Side-chain preferences of a nanobody modelled against Streptomyces pyridoxamine 5'-phosphate oxidase

The nanobody covers a patch of Streptomyces pyridoxamine 5'-phosphate oxidase made up of several strands, the end of a helix and the adjoining loops. On this surface, aliphatic side chains and a proline lie among acidic and basic residues. All structures and outcomes described here come from computation, and none from measurement.

Target sequence: MSDLVNEPGPAVRLRLAEEKNVWLCTVRPDGSAHVTPVWFVYQNSRWWIGSDQSSVKVRNIRKEPRVSLALEDGRFPVVAEGDALLIRDGFPREVVTAFEHKYGWDVSAPTRPGSKRVLLEVHVRRWLLAGTAQ

Starting nanobody: QLQLVESGGGLVQAGGSLRLSCTASGFSYSMGWFRQGPGKEREFVASIYSRIDVTYYADSVKGRFTISRDNAKNTLYLQMNSLKSEDTAVYYCAAGKTATVLTSEDVDYWGKGTRVTVSS

Structure prediction before any mutation:
Amino acid sequence: MSDLVNEPGPAVRLRLAEEKNVWLCTVRPDGSAHVTPVWFVYQNSRWWIGSDQSSVKVRNIRKEPRVSLALEDGRFPVVAEGDALLIRDGFPREVVTAFEHKYGWDVSAPTRPGSKRVLLEVHVRRWLLAGTAQ
Amino acid sequence: QLQLVESGGGLVQAGGSLRLSCTASGFSYSMGWFRQGPGKEREFVASIYSRIDVTYYADSVKGRFTISRDNAKNTLYLQMNSLKSEDTAVYYCAAGKTATVLTSEDVDYWGKGTRVTVSS
């Protein structure tokens, strides 16, 4: 039994509910880092992120599913390391509802005709909550 | 090219148990089981993500079936308990090259299937 995956405490859960952006780090096929800001919801002990199927982050995740997520305020760091699994259809209804509530936005809707959405289901392996930016 | 070899199918009485195995010739991020009953379309049963034990189950099998794997042997298992006649089907091992919540469209490799018959 591993103790590496614990639910974050109430203060961190509040930040996950209220903060709009997270930096998502993925690994390119050549091993270089890619970092991009994304919208997210944290629900059912998972991060959920919508994306265009053709995006760089999705192409990276197809080859290497290990990702990192960091909230914006380095004075009070919230960092999660985990694995992203791709969902191409059948987005969980509660997740779609959560995005609508938080952002007023349908995470499943194509951004343009002919484009396809995917949902990233991120399972956290480790929370890094210590330290502060100096 | 990944090869998948299923075993463990057979005839079992309702209420009984059976364990299916699938040996893979190499690594894949997502593995799972699908089944096709008489006159029905192939349907999802269960899947597992290879790096950590994240599992998914069809509603019809939750609480009765357990998917697991042995990474050292590259072997996927399906423990089927409390079997019902509607579980009668050919069971297919499936694997996907990418880390997905596995659907039939995400499957890159299929096994040949193993038959399970549940008698009343």

Residues are numbered sequentially along each chain, without an antibody numbering scheme. In the starting model, binder Y29 lies against target P65, while binder Y49, R51, V54 and Y56 spread over the strands bearing target R66, D83, L85, E121 and H123. Binder residues T98 to V101 run past target R62 and along L85 to I87, and binder D106 forms a salt bridge with target R88. Each mutant is made from the best design so far and compared with it.

1. R51->G is predicted to be very harmful. The binder's arginine rests against target R66 and forms a salt bridge with D83, despite the nearby positive charges of target R66 and R125. Glycine offers only a backbone hydrogen bond to target R125. Binder I52 settles onto target D83 and L85, but binder Y49 loses its hold on P65 and D83. The salt bridge and the arrangement around it seem to be worth more than relief from charge repulsion.

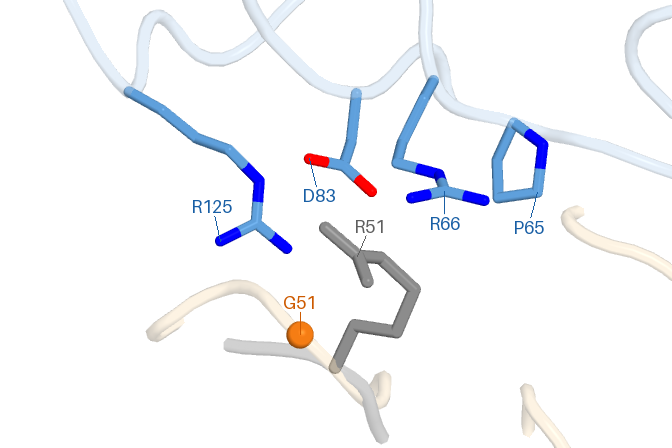
R51->G near target P65, R66, D83 and R125, with the old side chain in gray, the new one in orange and target residues in blue. These views use one predicted model apiece and draw its polar contacts as dashes; the description keeps to bonds found in a majority of the models.

2. For I52->G, the prediction is a strongly harmful effect. The isoleucine only grazes target D83 and H123, yet the mutant cannot be placed reliably on the target. Such light contacts do not explain the loss; glycine may make the loop too flexible to position its neighbours.

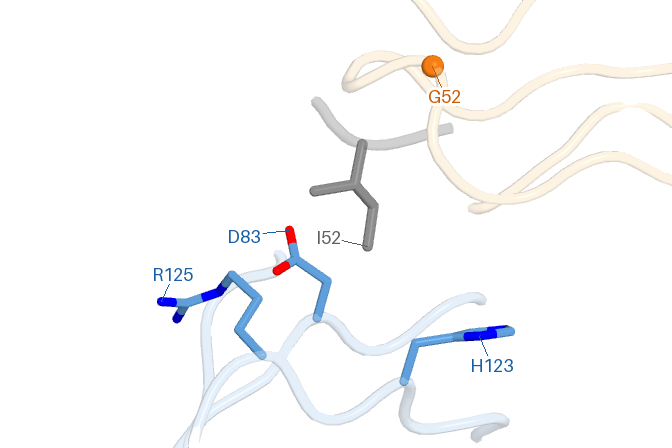
I52->G laid onto the earlier design's pose, beside target D83, H123 and R125.

3. The substitution Y56->M is predicted to be harmful. Tyrosine lies against target L85 and E121 and hydrogen bonds to E121 and H123, whereas methionine merely brushes L85. Binder I52 gains contact with target H123, but binder Y49 parts from target P65 and D83. This partly polar site appears to suit a ring with a hydroxyl better than a flexible, nonpolar chain.

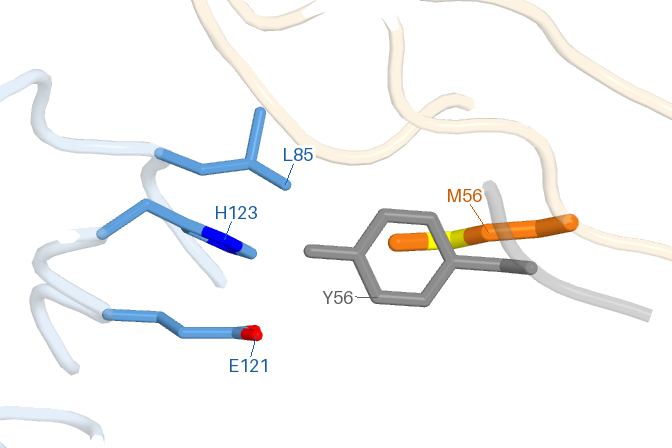
Y56->M with target L85, E121 and H123.

4. A99->P is predicted to be helpful, and the mutant becomes the best design so far. Alanine touches target P65 and makes a backbone hydrogen bond with the main chain of target L86. Proline preserves these interactions and also reaches target I61 and R62. Its ring probably fills the space beside the helix end, and may stiffen the loop in a suitable shape.

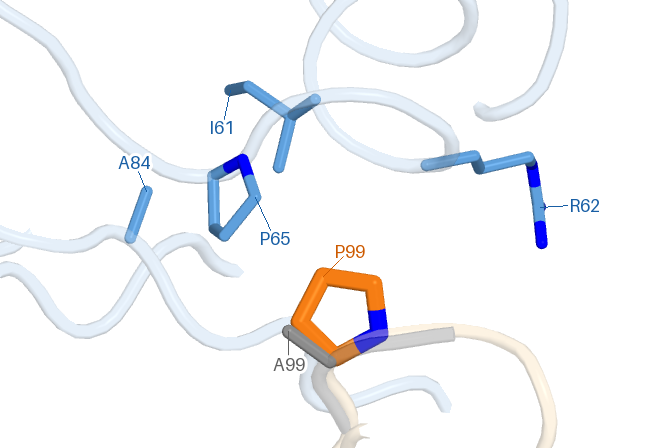
A99->P among target I61, R62, P65 and A84.

5. A harmful effect is predicted for Y49->M. Tyrosine spans target P65, D83 and L85 and hydrogen bonds to D83, while methionine retains only L85. Binder T100 picks up target R88, but binder Y56 and V101 both leave target L85, and Y56 loses its hydrogen bond to target H123. The tyrosine at position 49 may therefore help to seat the surrounding interface.

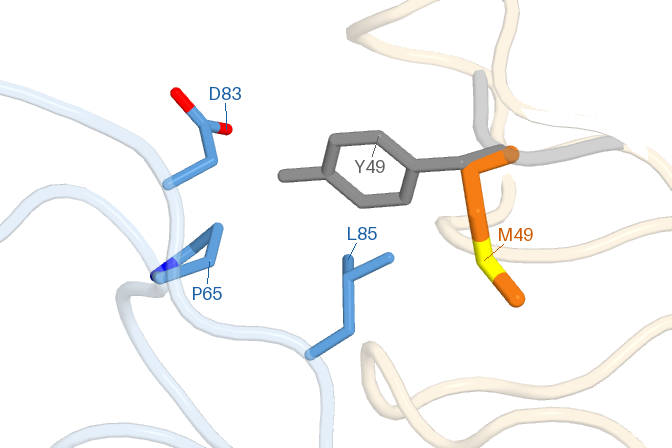
Y49->M beside target P65, D83 and L85.

6. The V101->M substitution comes out as harmful in the prediction. Valine contacts target L85 and I87 while its backbone pairs with that of L86. Methionine keeps I87 alone, and the hydrogen bond from binder Y56 to target H123 also disappears. A short, beta-branched residue favors an extended backbone, which plausibly suits pairing with the target strand.

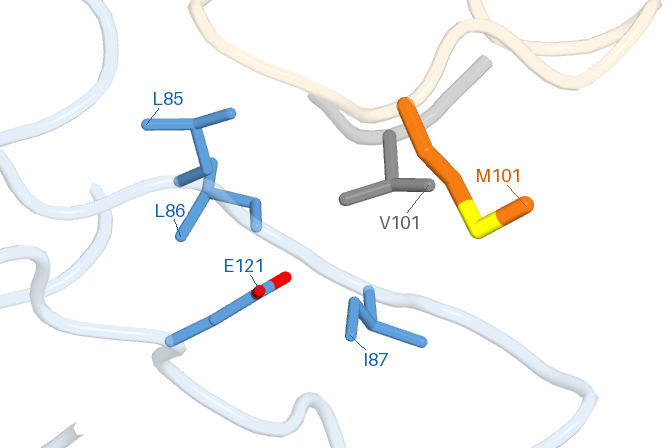
V101->M with target L85, L86, I87 and E121.

7. T98->D is predicted to be helpful and is carried forward alongside P99. Threonine simply leans on target R62. Aspartate contacts both R62 and R88 of the target and forms a salt bridge with each. The likely gain is charge complementarity, since a side chain of similar size now brings a negative charge between these arginines.

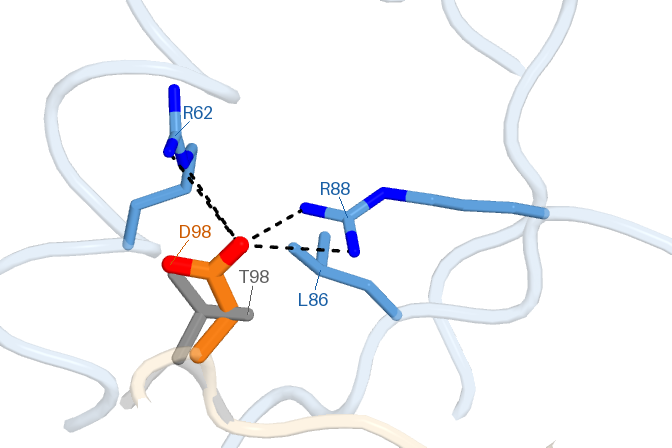
T98->D near target R62, L86 and R88.

8. Y49->F, which removes just a hydroxyl, is predicted to be very harmful. Phenylalanine still covers target P65, D83 and L85, and binder I52 gains contact with target H123, but the hydrogen bond to D83 is gone. Because the ring's contacts survive, the comparison points to that bond as a major part of the tyrosine's contribution.

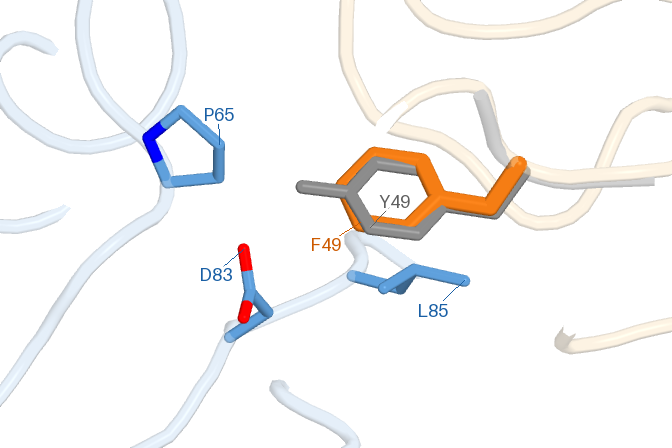
Y49->F against target P65, D83 and L85.

9. The prediction for D98->I is harmful. Isoleucine stays against target R62, but gives up contact with target R88 and the salt bridges to both arginines. Threonine and isoleucine each touch R62 and each fare worse than aspartate, which supports charge as the useful property here.

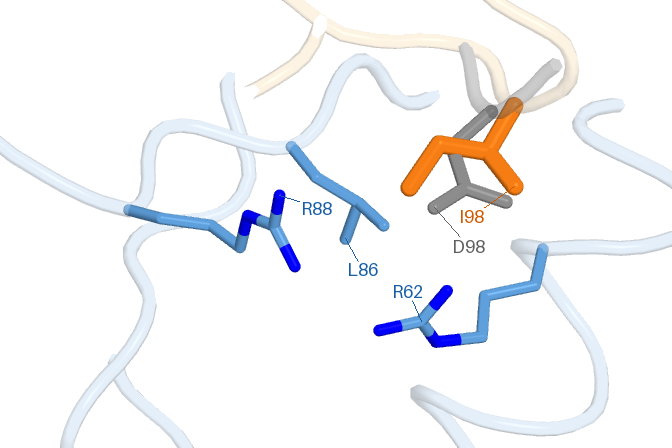
D98->I with target R62, L86 and R88.

10. P99->I is predicted to be severely harmful. Isoleucine contacts target L86 and R88 in place of proline's I61, R62 and P65, and the backbone hydrogen bond to L86 is lost. Binder Y49 and R51 give up their bonds to target D83, with R51 pairing instead with target E64, and binder D106 approaches the like charge of target D89. The bulkier residue seems to shift the whole binder.

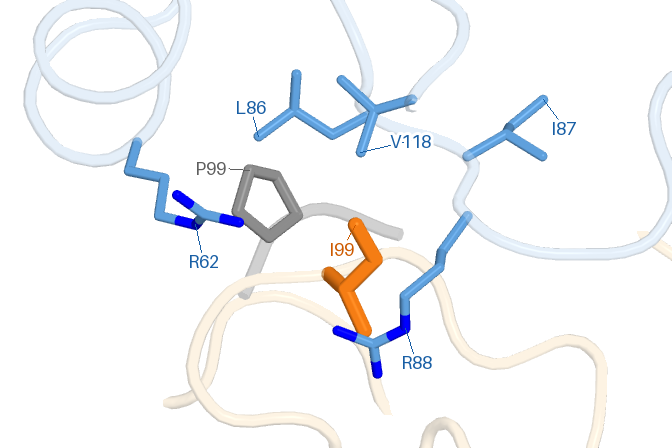
P99->I with the old binder laid onto the new pose, near target R62, L86, I87, R88 and V118.

11. Made in the design that now carries D98, V101->M is predicted to be very harmful. Valine's contacts with target L85 and I87 and its backbone bond to L86 have no dependable counterpart, because the mutant's placement is uncertain. The result agrees in direction with mutant 6, though contacts cannot explain its greater size.

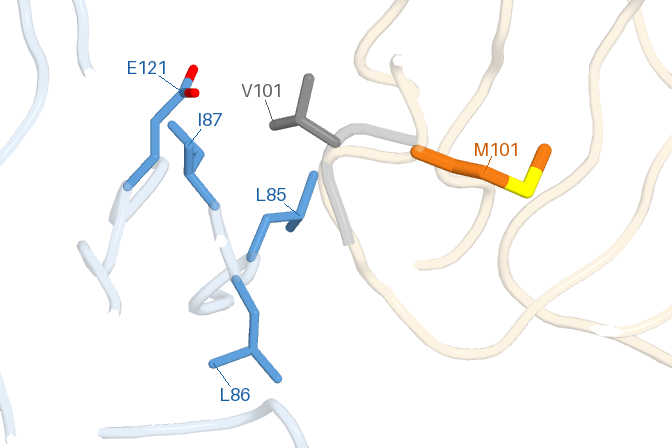
V101->M laid onto the earlier design's pose, beside target L85, L86, I87 and E121.

12. Y29->R is predicted to be harmful. Arginine reproduces the tyrosine's hydrogen bond to the backbone of target K63 and its contact with P65. The difference appears at binder V101, which loses target L85 and the backbone bond to L86. The local contacts do not account for the outcome, although a small change in the binder's seating might.

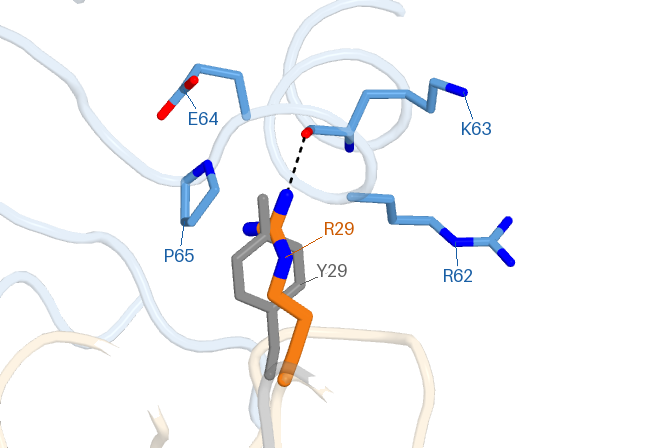
Y29->R next to target R62, K63, E64 and P65.

13. A strongly harmful outcome is predicted for P99->V. Where proline fits against target I61, R62 and P65, the valine mutant finds no trustworthy binding position. Valine is close to proline in size, so the ring's shape or its restraint on the backbone probably matters more than nonpolar volume.

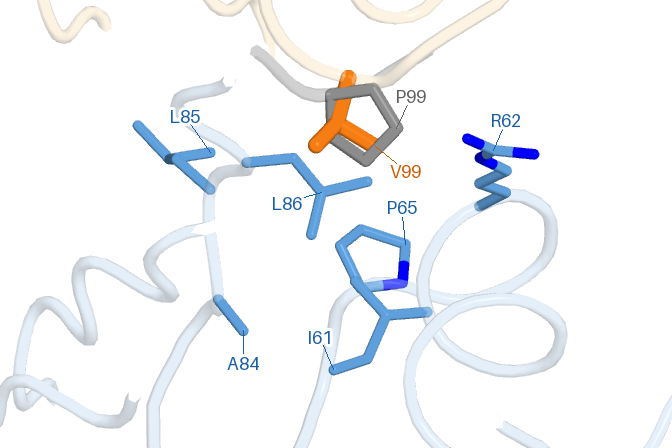
P99->V among target I61, R62, P65, A84, L85 and L86.

14. P99->L is predicted to be very harmful. Leucine loses proline's contacts around the helix end and its backbone bond, and only skims target L86. Binder I52 gains target H123, but binder Y29 and Y56 lose their hydrogen bonds to target K63 and H123 respectively, and binder V101 leaves target I87. Together with isoleucine and valine, this suggests that branched side chains fit poorly in a site that accepts alanine and prefers proline.

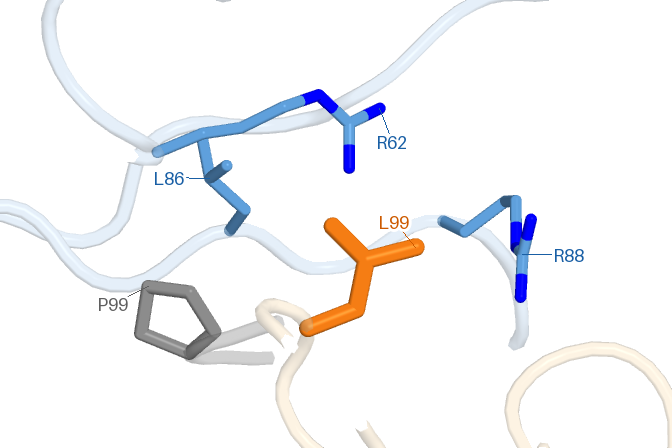
P99->L with the old binder laid onto the new pose, near target R62, L86 and R88.

15. The substitution S50->L is predicted to be helpful, and it joins D98 and P99 in the best design so far. Neither serine nor leucine makes a persistent contact with the target, so the contacts leave the gain unexplained. Leucine may act within the nanobody by steadying the segment that presents Y49 and R51.

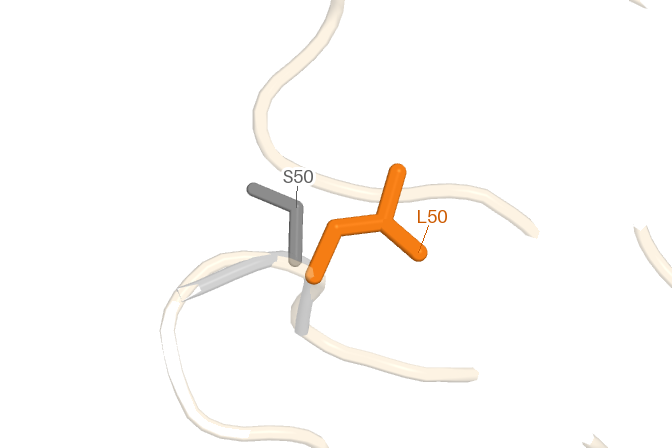
S50->L, with no target residue close enough to be drawn.

16. With D98 and L50 now present, Y49->M is predicted to be very harmful. Methionine touches target P65 and L85 but lacks the tyrosine's contact and hydrogen bond with D83. Binder I52 gains target H123, while binder D98 no longer presses against target R88. Every replacement tried at position 49 removes the bond to D83, making its loss the likeliest common cause.

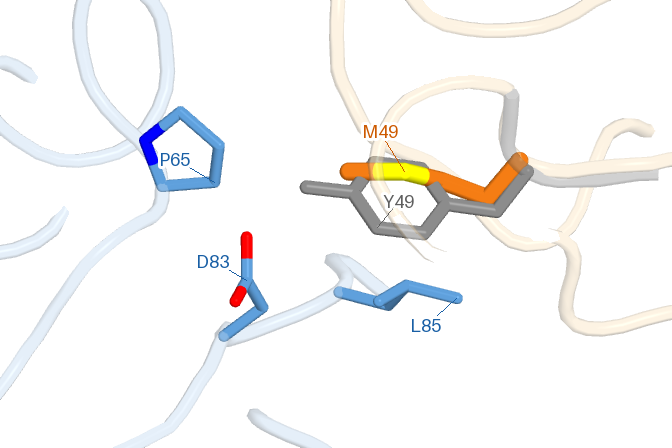
Y49->M with target P65, D83 and L85.

17. G96->A is predicted to be harmless, leaving the design about level, and it is not retained. Neither residue maintains contact with the target. The nanobody apparently has room for a methyl group here but gains nothing evident from it.

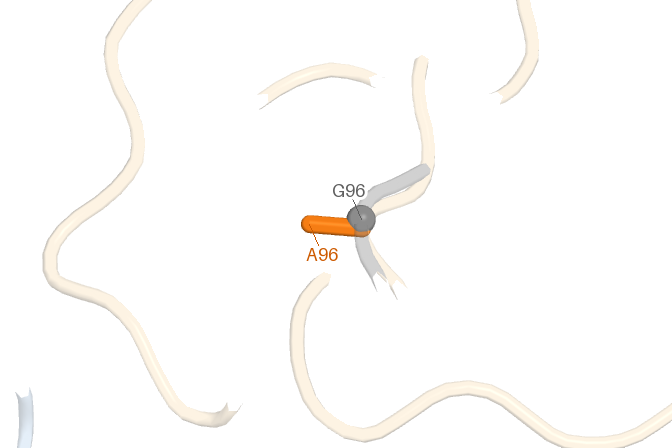
G96->A, with no target residue within drawing range.

The best design overall combines S50->L, T98->D and A99->P. It is predicted to be far better than the starting nanobody, and its interface is modelled with confidence.

Final nanobody: QLQLVESGGGLVQAGGSLRLSCTASGFSYSMGWFRQGPGKEREFVASIYLRIDVTYYADSVKGRFTISRDNAKNTLYLQMNSLKSEDTAVYYCAAGKDPTVLTSEDVDYWGKGTRVTVSS

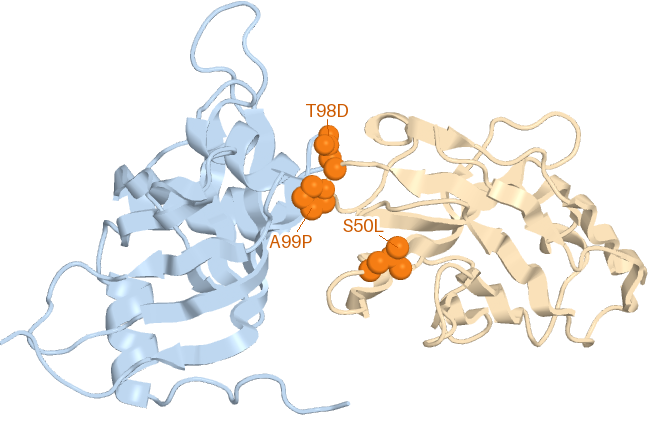
The whole final complex, with the target in pale blue, the binder in pale orange and the side chains that differ from the start as orange spheres.

The predictions favor a binder that pairs its backbone with target L86 and places compact side chains along that stretch. Proline at binder position 99 fits against target I61, R62 and P65, and valine at 101 lies over target L85 and I87. Next to them, aspartate at binder position 98 complements target R62 and R88. Across the strands, the preferred residues combine close contact with polar bonds: binder Y49 and R51 engage target D83, and binder Y56 engages target E121 and H123. Tyrosine is preferred to arginine at binder position 29, and leucine to serine at 50, although the latter position has no lasting contact with the target.

The same predictions argue against branched side chains at binder position 99, methionine at 49, 56 or 101, and glycine at 51 or 52. They also disfavor removing the hydroxyl of binder Y49 or the charge of binder D98, even when the replacement still touches the target.